# An antibody Fv against the UPF0235 protein HYPDE_39368

A glutamate in a loop just ahead of a helix marks this site on the UPF0235 protein HYPDE_39368, from Pseudomonadota. Both chains of the starting antibody Fv converge on it. All structures and binding effects described here come from computation, and none has been measured.

Target sequence: MSDVRDGAFPERKPWRHGAACVIAHFRLTPKSSKDAVEGVTSTSDGPAFQARVRAVPEHGAANEALEELVARWLNLPKRSVSLASGGKSRLKALRIAGEPEALDRLLQMKINEFQR

Starting Fv: VH: QVQLQQSDAELVKPGASVKISCKASGYDITRYFIHWVKQKPEQGLEWIGYIYLQVGFTKYNEKFKGKATLTADKSSSTAYMQLNSLTSEDSAVYFCKMWPDYYWGQGTTLTVSS VL: DIVMTQSQKFMSTSLGNRVSVTCKASQNIDDFLAWFQQKPGQSPKTLIYSASKRFSGVPDRFTGSGSGTDFTLTINNVQSEDLAEYFCQQDYTTPRTFGGGTKLEIK

This is the structural model for those sequences.
Amino acid sequence: MSDVRDGAFPERKPWRHGAACVIAHFRLTPKSSKDAVEGVTSTSDGPAFQARVRAVPEHGAANEALEELVARWLNLPKRSVSLASGGKSRLKALRIAGEPEALDRLLQMKINEFQR
Amino acid sequence: QVQLQQSDAELVKPGASVKISCKASGYDITRYFIHWVKQKPEQGLEWIGYIYLQVGFTKYNEKFKGKATLTADKSSSTAYMQLNSLTSEDSAVYFCKMWPDYYWGQGTTLTVSS
Amino acid sequence: DIVMTQSQKFMSTSLGNRVSVTCKASQNIDDFLAWFQQKPGQSPKTLIYSASKRFSGVPDRFTGSGSGTDFTLTINNVQSEDLAEYFCQQDYTTPRTFGGGTKLEIK
Repeated sequence: MSDVRDGAFPERKPWRHGAACVIAHFRLTPKSSKDAVEGVTSTSDGPAFQARVRAVPEHGAANEALEELVARWLNLPKRSVSLASGGKSRLKALRIAGEPEALDRLLQMKINEFQR
Repeated sequence: QVQLQQSDAELVKPGASVKISCKASGYDITRYFIHWVKQKPEQGLEWIGYIYLQVGFTKYNEKFKGKATLTADKSSSTAYMQLNSLTSEDSAVYFCKMWPDYYWGQGTTLTVSS
Repeated sequence: DIVMTQSQKFMSTSLGNRVSVTCKASQNIDDFLAWFQQKPGQSPKTLIYSASKRFSGVPDRFTGSGSGTDFTLTINNVQSEDLAEYFCQQDYTTPRTFGGGTKLEIK
């Protein structure tokens, strides 16, 4: 999907501030050979983190695996990460509890690590 | 239960500096937000700021910018608050608290007396 | 800054009674409100978070209710150990702000 507005809005990020949290967007590939967050990709709803989990997409297993993966990836307590939307969709929104300004720095650091 | 162990009470003269510690034994403090709170008799509680060591980020209440400096050390699991240029207005009990887990330290009483 | 107001500074009651401590936010804070108990000479102890969820180890006679701007801590069957000051705090944004406190006295 092309986004004709990419040049007009160069600072779009795969997350936004919420109350005492950020809401981060993920595109999830379940039943994969690994558990990893691998970069940022374009989706119909804007940019999202690309994630893979080994878990099958049944009985919420892939959603739970994504929550655990993201908590490990960010070095946050497991309870800090929960699904906000996208239960049956591959496009997920996760709520990441924390101070939004500090989480901005953390997530930007993670994006920078992809570009190496 | 988690215990945040703060340093002992301090009696200091105006103009001095003090460094209060808050040890979170058994925890990797980089995973948490460590907040600091001031309580004066009869004035309730004021938020000072927080430190998030994982990215070296601090945020301060505007009232405490220049007064307080927040640091932390991962290897000792200890957060610190330094208070500078002390006056009698700085006499209070100071607490650390771990967020989002809602645990409080026991408090450190600071008395600034000429 | 979000102003948190506890309109009653002092409350008196008798053992076994029910009391309600109120807290009002100057703007909507959804359910991002915590209640703390502080006994004389002690640090605050968390009672309630997310407006209505009891913290680990808190007796079920403590209940929290409300959302938006109006919040209530209810203490049922008041016990002698409930002699304390009670504060609310918003977790909605920084700077974190606290209510002025309500001192509960037991006759």

Numbering runs sequentially along each chain, without an antibody scheme. The glutamate, target E99, forms a hydrogen bond with heavy-chain H35 and a salt bridge with light-chain R96. Heavy-chain CDR-H2 covers the helix that follows, CDR-H1 lies against the target's N75–P77 loop, and the light chain reaches target A19 and A20. Each variant is compared with its parent, the best design up to that point.

## Charged contacts and the helix face

Heavy-chain D28->A + F33->T + D101->R is predicted to reduce affinity greatly, and the variant has no reliable pose. In the parent's CDR-H1, D28 only grazes target N75, while F33 rests on target G98, E99, A102 and L103. D101, in CDR-H3, forms a salt bridge with target R79. Losing the ring or bringing two positive charges together could each be costly, but their effects cannot be separated.

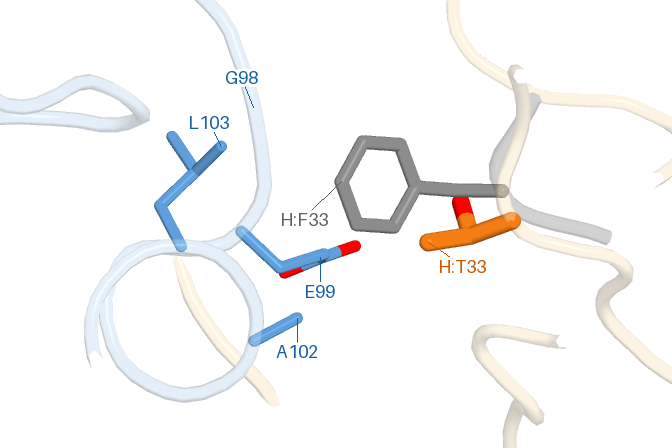
Heavy-chain F33->T beside target G98, E99, A102 and L103, with the old side chain gray, the new one orange and target residues blue. Throughout, dashed lines are the polar contacts of just the one model drawn; only those that persist from model to model count as bonds in the text.

Heavy-chain R31->Y + K59->Q + light-chain R96->Y appears to impair modelled binding severely, again leaving the pose uncertain. R31 of CDR-H1 normally lies along target N75 and P77 and hydrogen-bonds to the L76 backbone. K59 of CDR-H2 and R96 of CDR-L3 pair with target E101 and E99, respectively. Neutral replacements cannot keep those salt bridges, a plausible cause, though no mutation can be blamed individually.

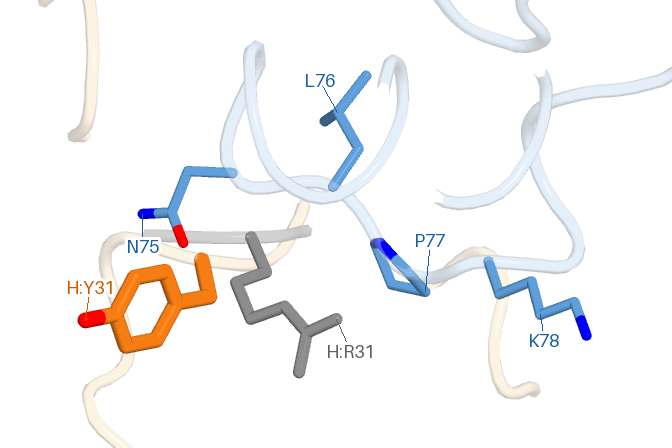
Heavy-chain R31->Y beside target N75, L76, P77 and K78.

Under heavy-chain F57->E, the interface is expected to become much weaker. This CDR-H2 ring spans E101, A102 and R105 on the target helix, whereas glutamate retains only A102. Heavy-chain Y52 also loses target L106, and small gains elsewhere do not compensate. The likely cost is a lost flat packing surface, perhaps compounded by placing an acid near target E101.

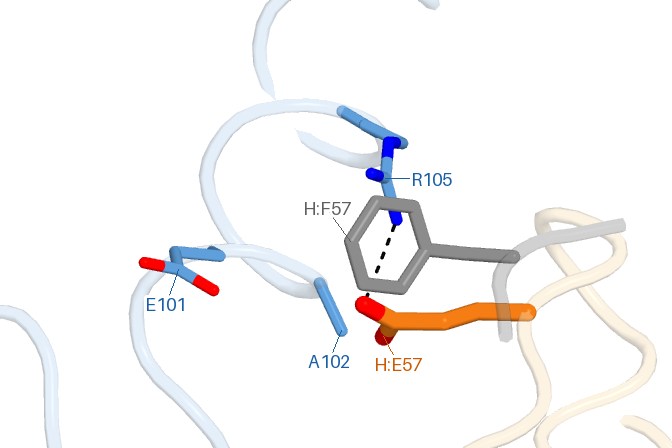
Heavy-chain F57->E beside target E101, A102 and R105.

## The proline loop and its neighbouring helix

Heavy-chain Y32->F is predicted to preserve affinity. Either ring at this CDR-H1 position sits against target P77, a common pairing of aromatic and proline rings. The hydroxyl therefore seems dispensable, and the parent keeps its tyrosine.

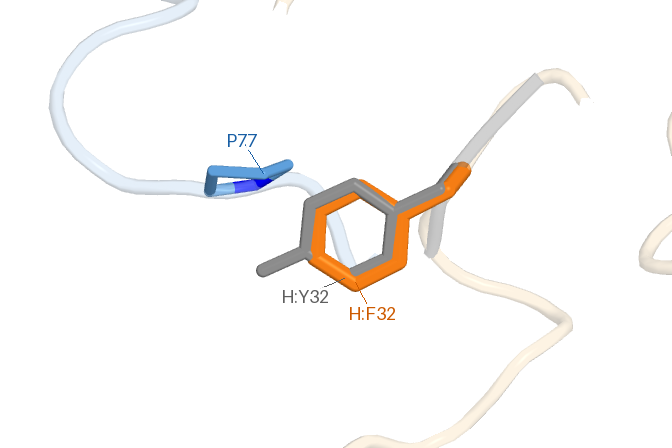
Heavy-chain Y32->F beside target P77.

Heavy-chain R31->N appears to impair binding in the model. Asparagine still touches target N75 and P77, and exchanges the hydrogen bond to the L76 backbone for one to N75. The contacts look similar, so the penalty may reflect the shorter, uncharged side chain.

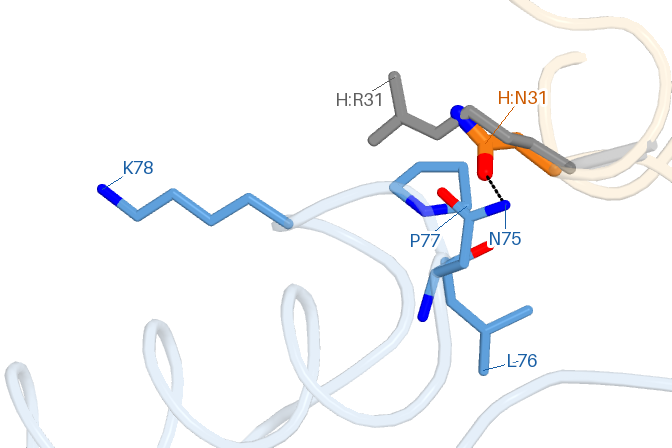
Heavy-chain R31->N beside target N75, L76, P77 and K78.

With heavy-chain Y52->V, the computed interface becomes far weaker, and no dependable pose emerges. The parent's CDR-H2 tyrosine lies against A102 and L106 of the target helix. A short, branched valine probably cannot reach across this hydrophobic patch.

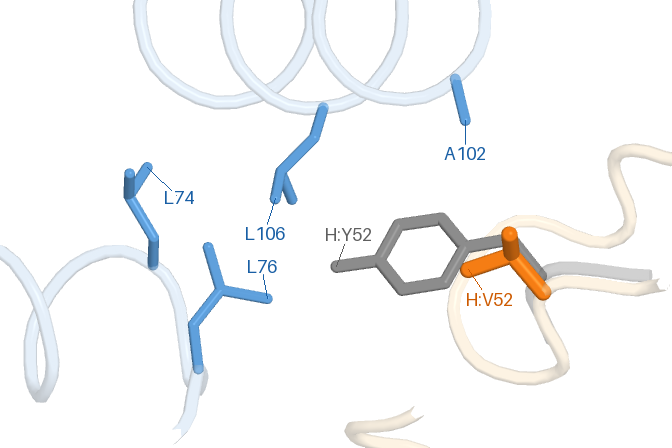
Heavy-chain Y52->V beside target L74, L76, A102 and L106.

Heavy-chain R31->Y + Y32->W + light-chain T94->G is predicted to reduce affinity sharply, with the complex left unresolved. Larger rings replace the residues that meet the target's N75–P77 loop, while CDR-L3 loses a threonine that skims target E99. Crowding at the loop is conceivable. R31->Y has now occurred in two poor variants, but never alone.

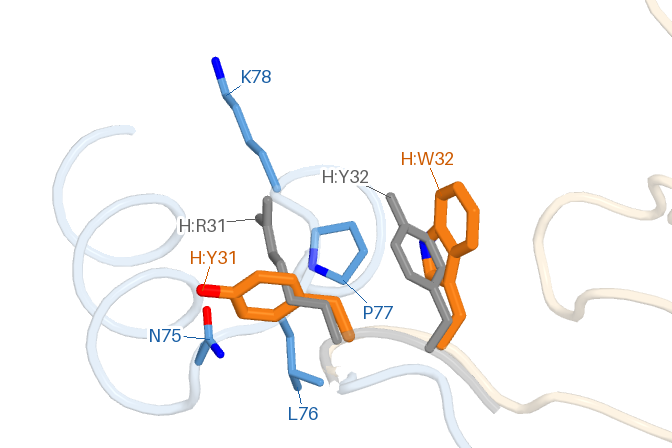
Heavy-chain R31->Y + Y32->W, laid onto the parent's pose, beside target N75, L76, P77 and K78.

Heavy-chain Y32->G appears to impair predicted binding. Glycine makes no lasting contact with the target, and a new backbone hydrogen bond between light-chain Y92 and target A20 does not make up for leaving P77. Together with the tolerated phenylalanine, this suggests that the ring is what counts, although glycine may also loosen CDR-H1.

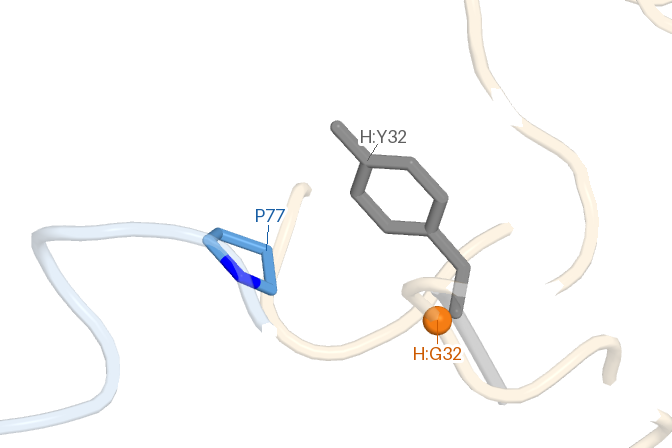
Heavy-chain Y32->G beside target P77.

## The alanine rim and the central aromatics

Under light-chain F32->N, the interface is expected to become stronger. The CDR-L1 phenylalanine presses on target A19 and A20, whereas asparagine only brushes them and target R95. The contacts do not explain the gain; a smaller, polar residue may simply suit this edge. The variant becomes the parent.

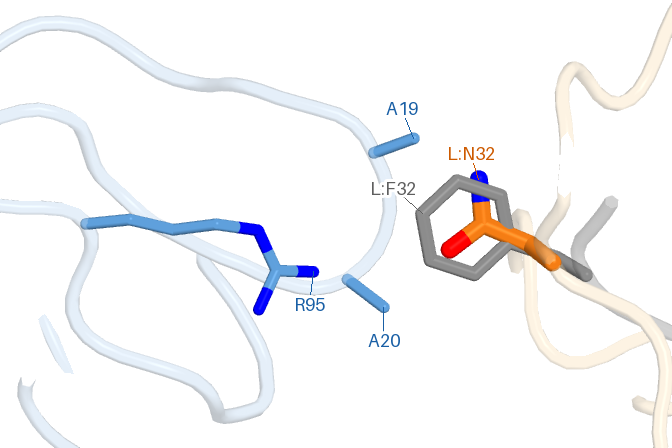
Light-chain F32->N beside target A19, A20 and R95.

Heavy-chain Y50->W is predicted to reduce affinity. Both CDR-H2 rings lie against target E99, but with tryptophan, heavy-chain H35 loses its hydrogen bond to that glutamate and heavy-chain K59 no longer packs against target E101. New contacts form with target S80, A97 and A102, yet the bulkier indole seems to disturb more valuable ones around the acids.

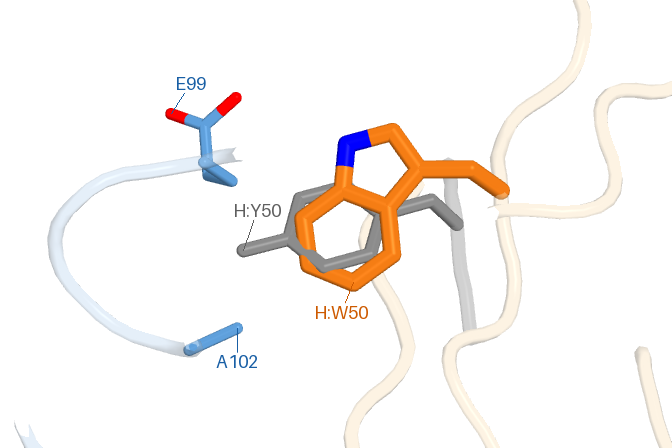
Heavy-chain Y50->W beside target E99 and A102.

Heavy-chain Y52->F appears to improve modelled binding. Phenylalanine keeps target A102 and L106 and adds L76. Read alongside the valine result, this implies that the patch favors a ring's reach without a hydroxyl, which is costly to bury unpaired. The mutation is carried forward.

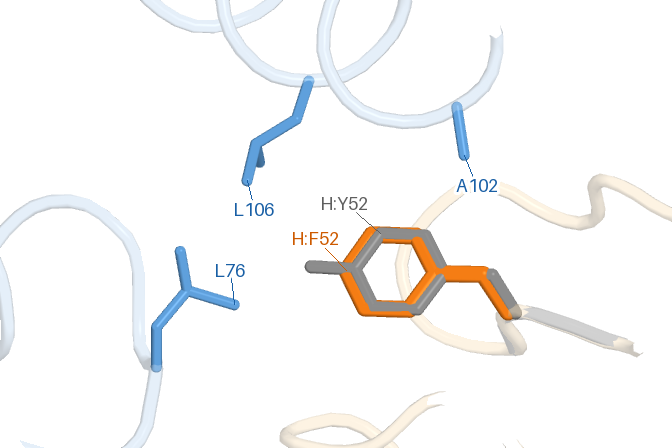
Heavy-chain Y52->F beside target L76, A102 and L106.

With heavy-chain P100->Y, the computed interface becomes neither stronger nor weaker. The CDR-H3 proline scarcely reaches target S80, while tyrosine settles against both S80 and A97. Its heavy-chain neighbour W99, however, loses contact with target E99, so gain and loss may cancel. Proline stays.

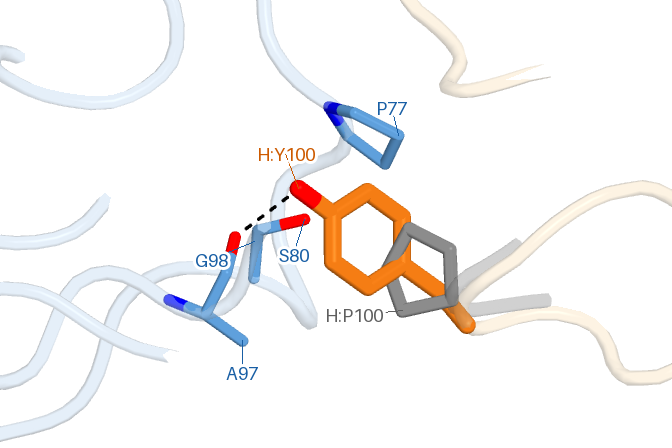
Heavy-chain P100->Y beside target P77, S80, A97 and G98.

Heavy-chain W99->F + light-chain D91->E + T94->L is predicted to enhance affinity. The smaller CDR-H3 ring keeps target A20 and G98 but leaves E99, against which heavy-chain H35 now packs. Heavy-chain P100 also gains target A97. In CDR-L3, E91 only grazes target A19 and A20, and L94, like the threonine before it, just brushes E99. Relief of crowding is plausible, but the credit belongs to the set, and all three mutations enter the parent.

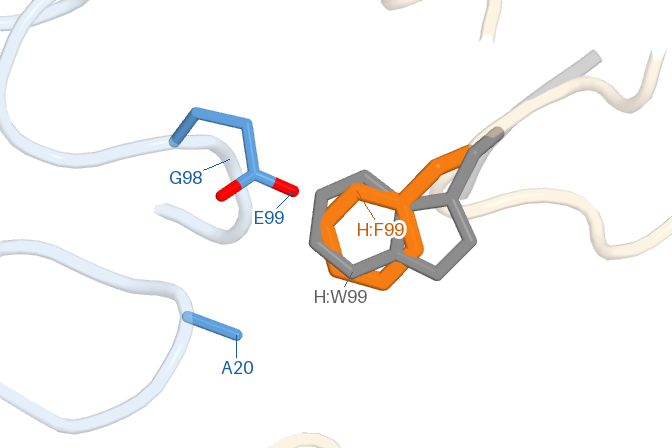
Heavy-chain W99->F beside target A20, G98 and E99.

## CDR-H1, CDR-H2 and the glutamate pair

Heavy-chain Y32->K + F33->Y + light-chain L94->K appears to impair binding in the model. K32 still meets target P77, but Y33 loses L103. Light-chain K94 forms salt bridges with target E99 and E101, and heavy-chain Y50 gains a hydrogen bond to E101. Meanwhile, heavy-chain K59 loses its bridge to E101, and heavy-chain R31 and F99 lose packing on target L76 and A20, respectively. The new lysine may partly displace an existing partner, though no single cause is isolated.

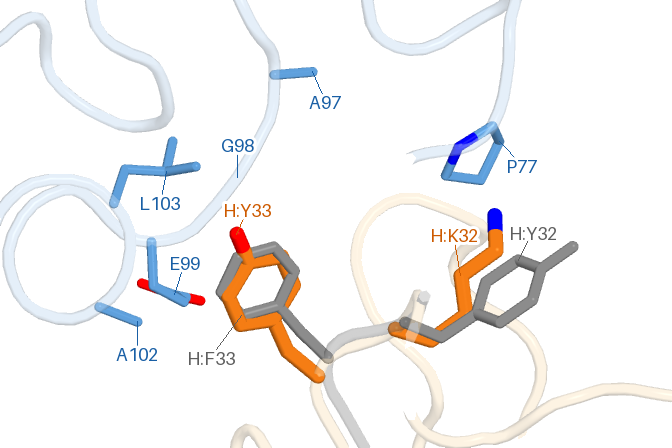
Heavy-chain F33->Y + Y32->K beside target P77, A97, G98, E99, A102 and L103.

Under heavy-chain R31->K, the interface is expected to remain about as strong. Lysine follows target N75, L76 and P77 as arginine does, but without the backbone hydrogen bond. Since asparagine fares worse, length or positive charge probably matters more than that bond. The parent retains arginine.

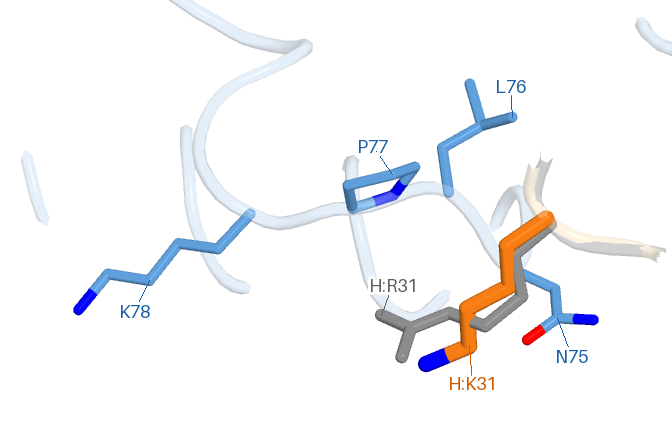
Heavy-chain R31->K beside target N75, L76, P77 and K78.

Heavy-chain F33->W is predicted to preserve affinity. Tryptophan keeps target G98, E99, A102 and L103 and extends to L76, while heavy-chain Y50 loses A102. There seems to be room for a larger ring but no net benefit, and it is not adopted.

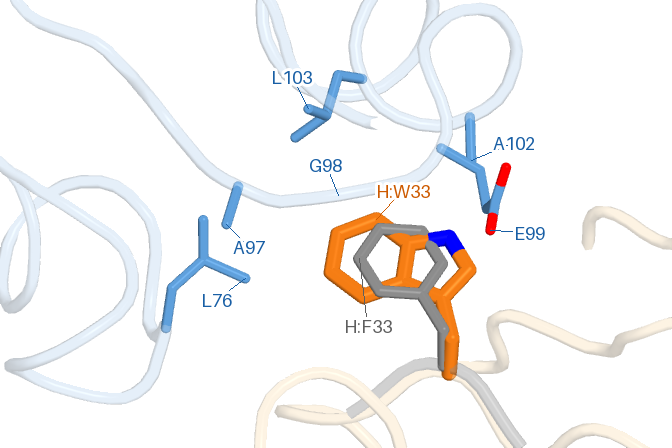
Heavy-chain F33->W beside target L76, A97, G98, E99, A102 and L103.

Heavy-chain R31->M + K59->Y + light-chain R96->M appears to impair modelled binding drastically, with no trustworthy pose. Methionine has the length to follow the target's N75–P77 loop but no charge, and the other replacements cannot form salt bridges with target E101 and E99. Neutralizing these same positions has now fared badly with two different sets of residues, which implicates the charges collectively without ranking them.

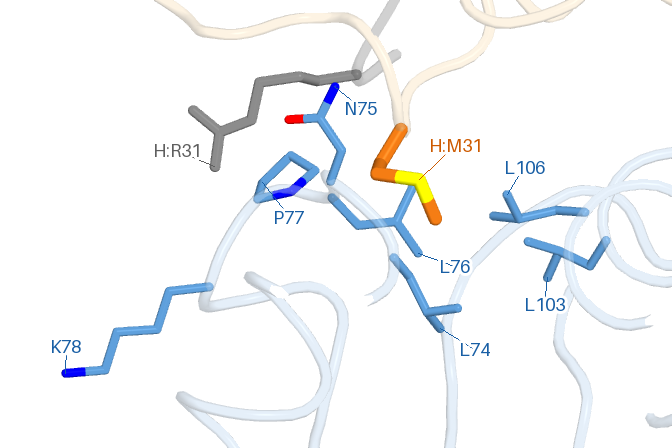
Heavy-chain R31->M, laid onto the parent's pose, beside target L74, N75, L76, P77, K78, L103 and L106.

With heavy-chain V55->M, the computed interface is essentially unchanged in strength. Both CDR-H2 side chains rest on target R105 and L106, so the extra length finds no new partner. Heavy-chain R31 loses its hydrogen bond to the target L76 backbone, again with little apparent cost. Valine is kept.

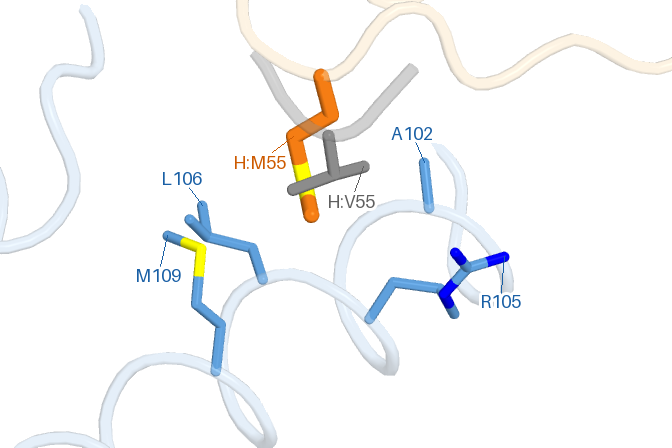
Heavy-chain V55->M beside target A102, R105, L106 and M109.

## The assembled interface

The best design overall carries heavy-chain Y52->F + W99->F and light-chain F32->N + D91->E + T94->L. It is predicted to bind far better than the starting Fv, and its interface is modelled with confidence.

Final Fv: VH: QVQLQQSDAELVKPGASVKISCKASGYDITRYFIHWVKQKPEQGLEWIGYIFLQVGFTKYNEKFKGKATLTADKSSSTAYMQLNSLTSEDSAVYFCKMFPDYYWGQGTTLTVSS VL: DIVMTQSQKFMSTSLGNRVSVTCKASQNIDDNLAWFQQKPGQSPKTLIYSASKRFSGVPDRFTGSGSGTDFTLTINNVQSEDLAEYFCQQEYTLPRTFGGGTKLEIK

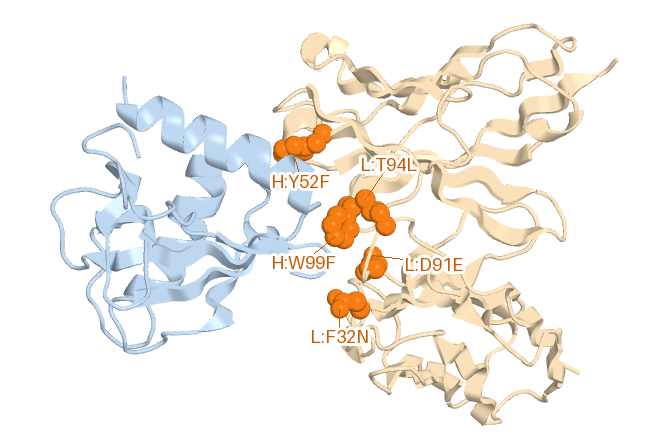
The final complex, with the target pale blue, the binder pale orange and side chains that differ from the start shown as orange spheres.

The predictions favor aromatic cover over the target helix and adjoining loops. The clearest evidence is for phenylalanine at heavy-chain 52, against target L76, A102 and L106, and at heavy-chain 57, across E101, A102 and R105. Heavy-chain 33 accepts phenylalanine or tryptophan. Along the target's N75–P77 loop, the preference is for arginine or lysine at heavy-chain 31 and tyrosine or phenylalanine at heavy-chain 32.

The favored designs also keep complementary partners for the target's charges: heavy-chain H35 and light-chain R96 for E99, heavy-chain K59 for E101, and heavy-chain D101 for R79. These salt-bridging residues were changed only in combinations, so their individual worth is uncertain. Near target A19 and A20, asparagine is preferred to phenylalanine at light-chain 32, while heavy-chain F99 is supported only together with light-chain E91 and L94.

The same predictions argue against valine at heavy-chain 52, glutamate at 57, glycine at 32, asparagine at 31 and tryptophan at 50, and against stripping the basic residues together. Added bulk at heavy-chain 33, 55 or 100 brings no expected gain.